# Side-chain substitutions in a minibinder for a DUF11 domain-containing protein

The target is a DUF11 domain-containing protein from Sphingomonadales.

Target sequence: MRFPSTFGIAAATAVLAFTAPARAETPLELVGYVKLEKVTTTAAGERQVEWVEPELVVPGDRLIFGTRFANRGEVPIERFVVSNPVPASVSVTAELDPAVLVSVDGGANWGKLAELEIGAPDGTRRAATPGDVTNVRWILPAIAPGESGTLEFPVTVR

Starting binder sequence: MDKQFKELEKFLKKLYAQTKNPDLKEIAEYLLKEIKKGPNEEEKEKIISLIIILMKYFNFYEQIE

The predicted pose of the binder on its target:
């Protein structure tokens, strides 16, 4: 074994993606992933950080939720939206890119976190915090032909 | 802790209703059954870990307009 998996194989499966798509033109590839921060200390006392695929997580663990995208087509993909729910078992961290759009109400309203508020039972409102985030969203105005990238947000396990 | 699992149950029910992928429906249903069995603390950690790991499959993608 084995193969170099090759562009030829990918091309064959893209032609065969007739078994998947009947259209050789699935122009946008999207792959979700999760990374777990693994921190170790060297014998010299230096802190090392490694991002690994999680198998078990415990409270306090740091994770990155992400999506890789690639436009394999010949035309731009316009106004593309990626949304992720945030399960109650994790909390978005303060490292969240402030330009990312979020919801604190299950996807009913969207905005930058710094601009959102949560209503309190006493009729007052408070500023939203990263722990209030229920959903994240990116709006990509265009994905050029051949363009690829990642969309990520950081969380901790509660 | 039980509040967290009530929210996770709600989350899984929503995903079950929303997804068109039969494999994801089956997984959501399995996790809902495991939650309802009254898991011990070790089992809760495994359920939470599995939900978190499966988040890579629960991204929603669309092109608007």
């Amino acid at each position: 074994m084995r193969f170099p998996s090759t562009f030829g194989i990918a091309a064959a499966t893209a032609v065969l993606a007739f078994t998947a798509p009947a259209r050789a033109e699935t122009p946008l590839e999207l792959v979700g992933y999760v990374k777990l921060e693994k921190v170790t200390t060297t014998a010299a006392g230096e802190r090392q950080v490694e991002w690994v695929e999680p198998e078990l997580v415990v409270p306090g663990d740091r994770l990155i939720f992400g999506t890789r995208f690639a436009n394999r087509g010949e035309v731009p993909i316009e106004r593309f939206v990626v949304s992720n729910p945030v399960p109650a078992s994790v909390s978005v961290t303060a490292e969240l890119d402030p330009a990312v759009l979020v919801s604190v109400d299950g996807g009913a309203n969207w905005g930058k976190l710094a601009e959102l508020e949560i209503g309190a039972p006493d009729g007052t409102r408070r500023a939203a915090t990263p722990g209030d985030v229920t959903n994240v969203r990116w709006i990509l105005p265009a994905i050029a032909p051949g363009e690829s990238g990642t969309l990520e947000f950081p969380v901790t396990v509660r | 802790m039980d509040k967290q699992f009530k929210e996770l149950e709600k989350f899984l029910k929503k995903l079950y209703a929303q997804t068109k992928n039969p494999d994801l429906k089956e997984i959501a249903e399995y996790l809902l059954k495991e939650i309802k069995k009254g898991p011990n603390e070790e089992e809760k950690e495994k359920i939470i870990s599995l939900i978190i790991i499966l988040m890579k499959y629960f991204n929603f993608y669309e092109q608007i307009e």

All structures and outcomes below are computed predictions, plausible but untested by experiment.

1. Changing the starting binder from E to R at position 45 and I to R at position 51 had a negative predicted effect. Both sites, in helix 3, only grazed the target before and after. The binder shifted, and its L8 and F11 in helix 1 lost their packing against target S89, P85 and P87, which may have been the real cost.

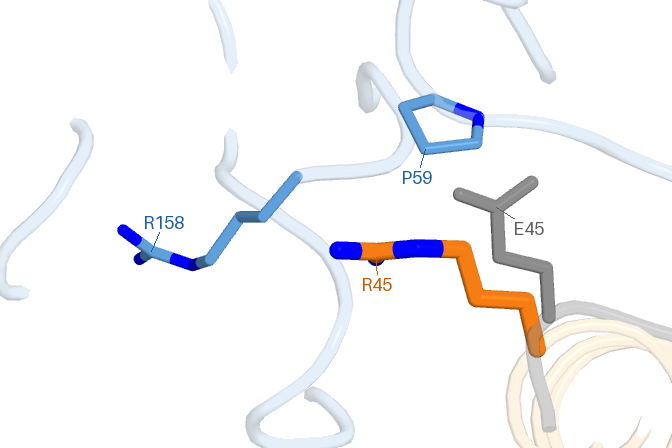
E to R at position 45 near target P59 and R158, with the old binder overlaid on the new pose (old side chain gray, new orange, target residues blue). Here and below, any dashes link polar atoms that lie close in one sampled model; the description keeps to bonds found in a majority of the models.

2. The candidate with L to H at position 8 and E to L at position 62 ranked worse than the parent. In helix 1, H8 added a hydrogen bond to target S89. In the C-terminal tail, L62 kept the backbone hydrogen bond to target V81, which needs no particular side chain. The new bond apparently did not offset lost packing against target P87, G32 and R79.

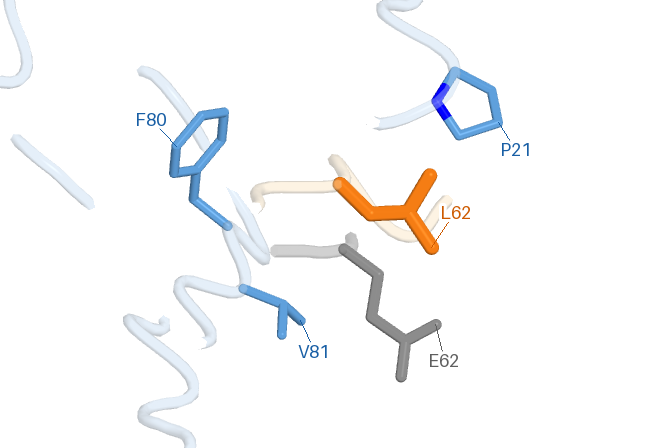
E to L at position 62, with target P21, F80 and V81.

3. Substituting Q to V at position 4 and K to F at position 56 was predicted to weaken binding greatly. No reliable pose emerged. Binder Q4 had been peripheral, but K56 in helix 3 had lain against target G32 and Y33 and formed a salt bridge with E53. A rigid, uncharged ring may be a poor replacement for that flexible, charged chain.

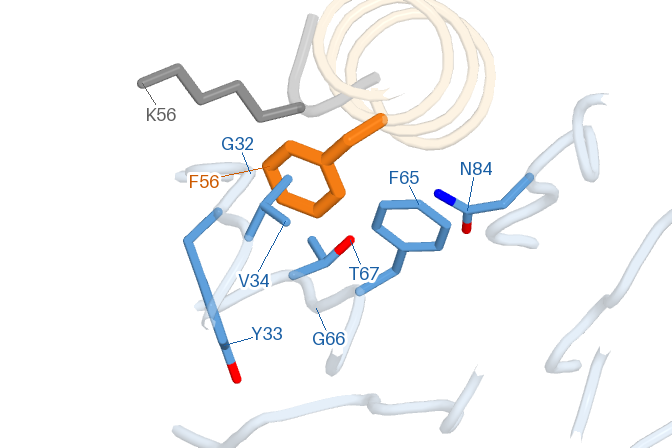
K to F at position 56, overlaid on the parent's pose, with target G32, Y33, V34, F65, G66, T67 and N84.

4. With E to M at position 7 and F to D at position 60, the predicted effect was negative. Binder M7 still rested on target A88. At the end of helix 3, D60 kept the backbone bond to target S83 but lost the contact with P85, while binder I52 left target F65. Reduced nonpolar packing was a possible cause.

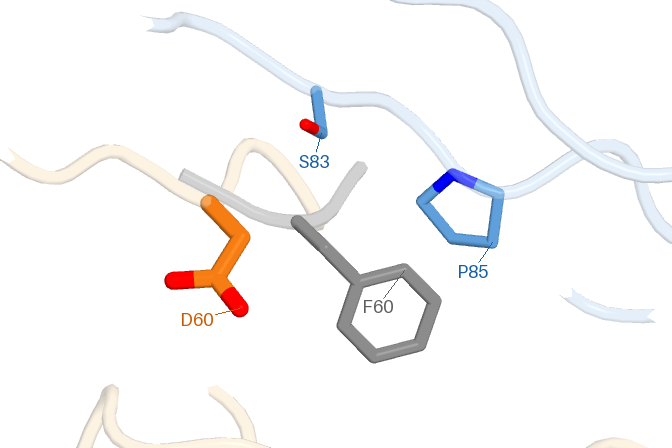
F to D at position 60, with target S83 and P85.

5. K to L at position 14, together with I to F at position 64, ranked worse. Binder position 14 lost only a marginal contact with target G106. In the tail, F64 kept its backbone bond to target R79 and its packing on V81, but no longer lay against R79, perhaps because the ring fitted less snugly.

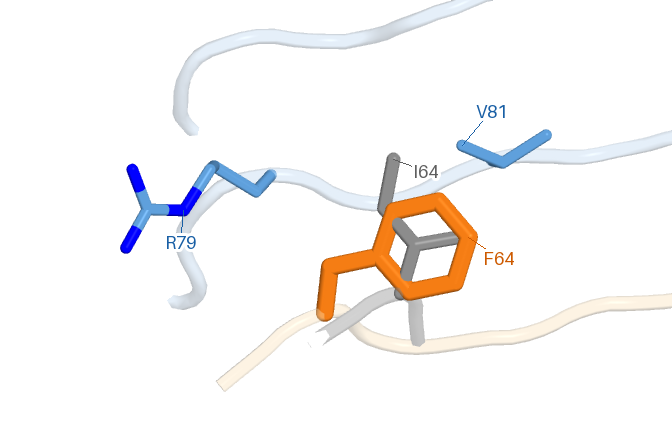
I to F at position 64, with target R79 and V81.

6. The predicted effect of K to W at position 46 and S to M at position 49 was strongly negative. The model could not place this candidate with confidence. In the parent's helix 3, K46 had only brushed target L56, whereas S49 had nestled against it and hydrogen-bonded to the backbone of V57. Methionine lacks the hydroxyl and may have been too long for the space.

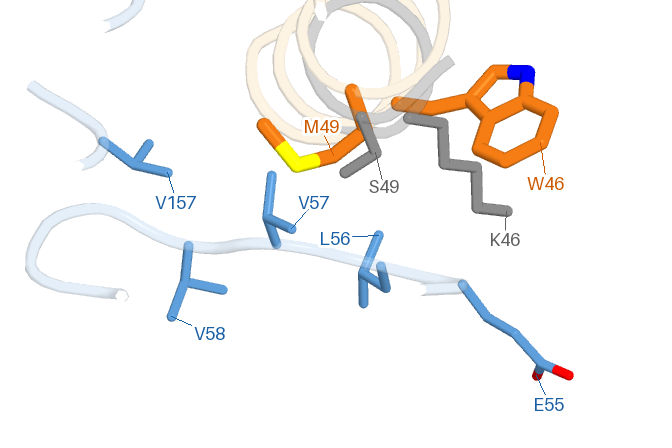
S to M at position 49 and K to W at position 46, overlaid on the parent's pose, with target E55, L56, V57, V58 and V157.

7. A candidate carrying K to G at position 56 and E to F at position 65 ranked below the parent. Glycine gave up the salt bridge to target E53 and the packing on G32 and Y33, and it also tends to destabilize helices. The binder's last residue lost only a faint contact with target R79, so position 56 was the likelier cause.

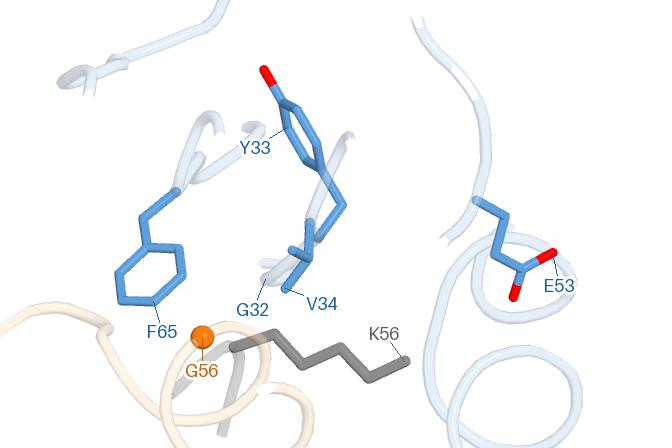
K to G at position 56, with target G32, Y33, V34, E53 and F65.

8. I to Y at position 52 and E to D at position 62 were together predicted to weaken binding sharply. No dependable pose was found. Binder I52 had reached from helix 3 into a hydrophobic patch of target F65, V90 and V157, where a larger ring with a polar tip probably fitted poorly. E62 had bonded through its backbone, which aspartate shares.

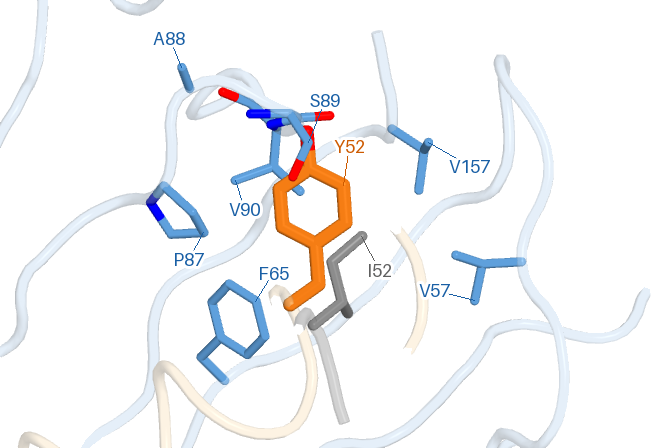
I to Y at position 52, overlaid on the parent's pose, with target V57, F65, P87, A88, S89, V90 and V157.

9. After I to V at position 64 and E to K at position 65, the ranking was essentially unchanged. Binder V64 kept the backbone bond to target R79 but lost the packing on R79 and V81, and K65 made no lasting contact. These side-chain contacts at the tip of the tail seemed to contribute little.

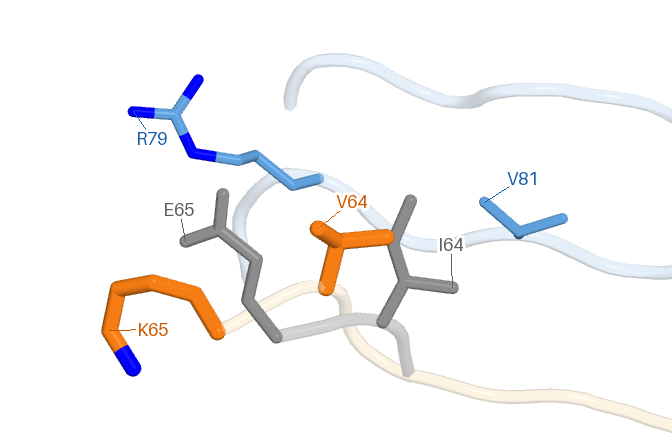
I to V at position 64 and E to K at position 65, with target R79 and V81.

10. Combining E to F at position 7 with K to M at position 56 ranked far worse. The pose was too uncertain to interpret. Binder E7 had rested on target A88, and methionine at position 56 offered much of lysine's length without its charge. Every replacement of K56 had now ranked worse, suggesting a preference for lysine, although each came with a second substitution.

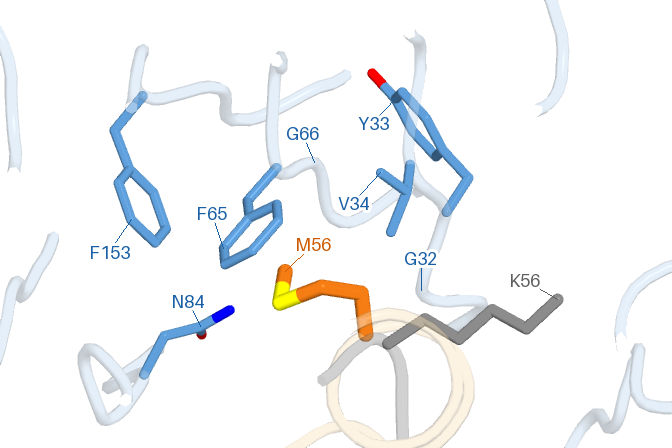
K to M at position 56, with target G32, Y33, V34, F65, G66, N84 and F153.

11. F to S at position 11, paired with E to D at position 62, was predicted to weaken binding. Binder F11 had covered target P85 and P87, as aromatic rings often do with prolines, but serine made no stable contact. D62 kept its bond to target V81. Since this candidate still docked, the tyrosine was the likelier problem in candidate 8.

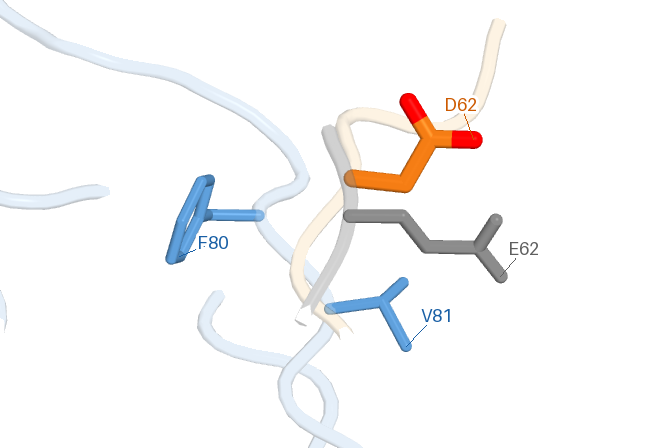
E to D at position 62, with target F80 and V81.

12. For F to M at position 60 and E to Y at position 65, the predicted effect was negative. Binder M60, like D60, kept the backbone bond to target S83 and lost P85 without gaining a new partner. Y65 stayed clear of the target, and binder F11 slipped off target P87.

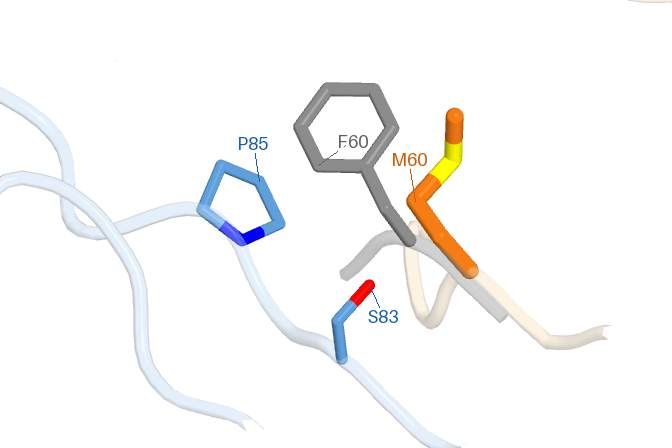
F to M at position 60, with target S83 and P85.

13. The candidate with S to T at position 49 and N to F at position 59 ranked better and became the parent. Binder T49 preserved serine's contacts with target L56 and V57. Late in helix 3, F59 traded hydrogen bonds to target T67 and N84 for packing against L30, G32 and T67. Burying this strand surface may have outweighed the lost polar contacts, including the salt bridge from binder K56, though the two substitutions were not tested separately.

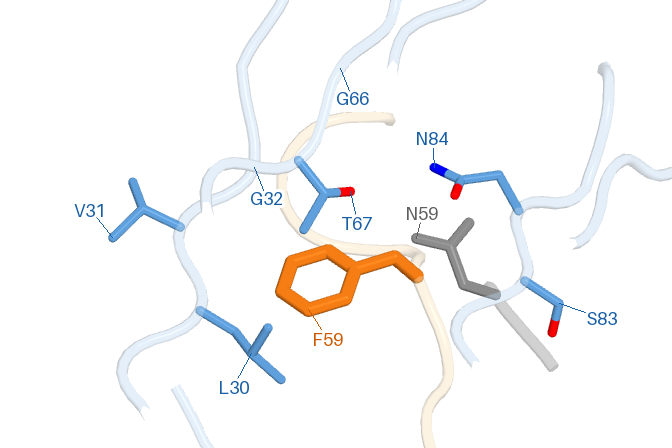
N to F at position 59, with target L30, V31, G32, G66, T67, S83 and N84.

14. F to V at position 58 and E to Q at position 65 had a positive predicted effect, and both were carried forward. Binder V58 settled against target P85, which the bulkier ring had only skimmed, so a closer fit was a plausible reason. Q65 gave up the packing and salt bridge that E65 made with target R79 in this parent, again suggesting that the tail's tip mattered little.

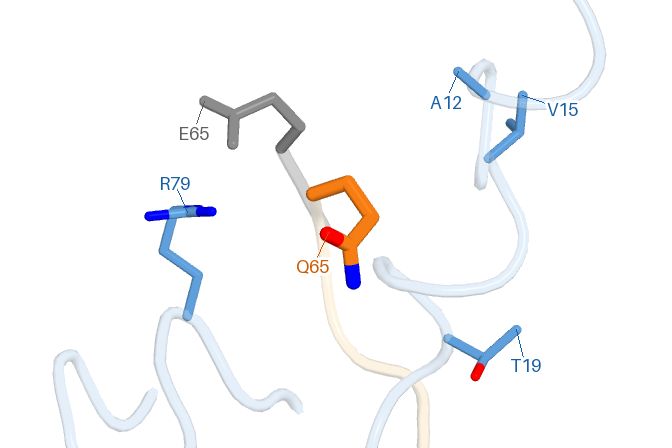
E to Q at position 65, with target A12, V15, T19 and R79.

15. Introducing I to K at position 53 and F to S at position 60 was predicted to strengthen binding, and this candidate became the parent. Binder K53 exchanged packing on target P54 for a salt bridge with E55. S60 left target S83 and P85 and hydrogen-bonded to the backbone of G32, a partner that neither D60 nor M60 had found. As the pose shifted, binder K56 regained its salt bridge and F59 moved onto target F65 and N84. The gain could not be assigned to either substitution alone.

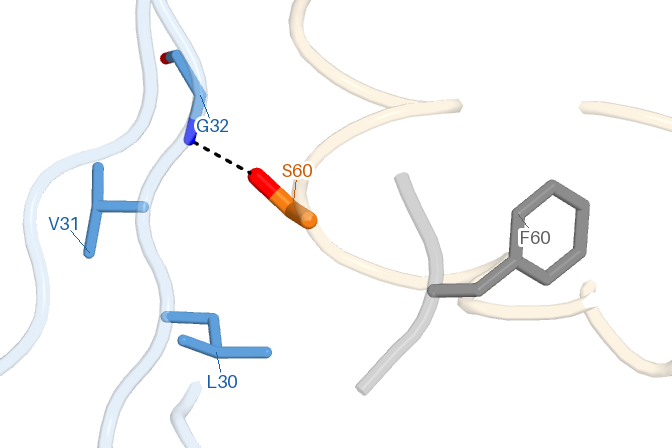
F to S at position 60, with the old binder overlaid on the new pose, near target L30, V31 and G32.

16. E to Y at position 34 and I to D at position 47 ranked far worse than the parent. Neither binder site, in helices 2 and 3 respectively, held a target contact before or after, so direct interactions did not explain the result. Aspartate may have disturbed the binder's own packing, since its Q4 and L8 lost their contacts around target A88 and S89.

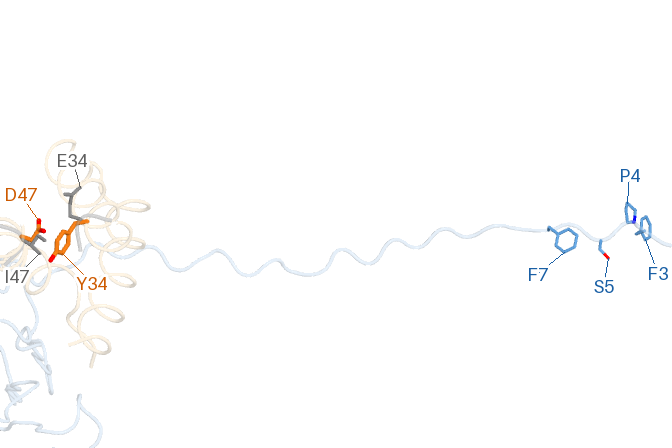
E to Y at position 34 and I to D at position 47, with target F3, P4, S5 and F7.

Candidate 15 was the best overall. It carried the substitutions from candidates 13, 14 and 15, ranked far better than the starting binder, and had a confidently predicted interface.

Final binder sequence: MDKQFKELEKFLKKLYAQTKNPDLKEIAEYLLKEIKKGPNEEEKEKIITLIIKLMKYVFSYEQIQ

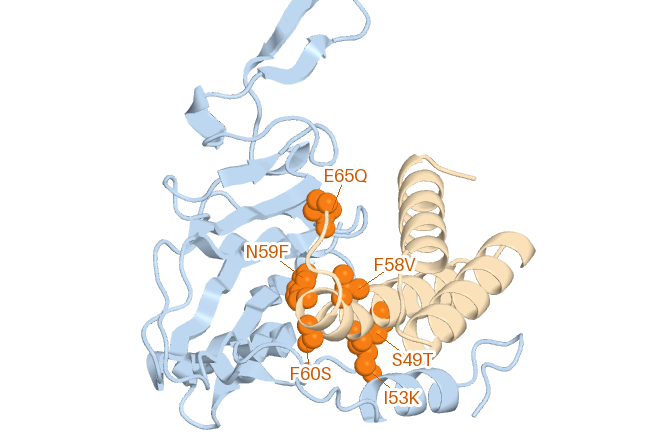
The final complex, with the target pale blue, the binder pale orange and the side chains that differ from the start as orange spheres.

Against this target, the predictions favor a binder whose helix 3 carries most of the interface. The nonpolar positions were isoleucine at 52 against target L63, F65 and V90, methionine at 55 and compact valine at 58 against P85, and phenylalanine at 59 against F65, N84, P85 and F153. Around them, the model favored small hydroxyl side chains at 49 and 60 for the target backbone at V57 and G32, and lysines at 53 and 56 for target E55 and E53. Helix 1 added support, with L8 on target A88 and S89 and F11 on P85, while the tip of the tail was more tolerant.

The predictions argue against bulkier residues at binder positions 49 and 52, replacing K56, shrinking F11, or putting charge in place of I47 or I51. Because all substitutions were made in pairs, these preferences for single positions remain inferences.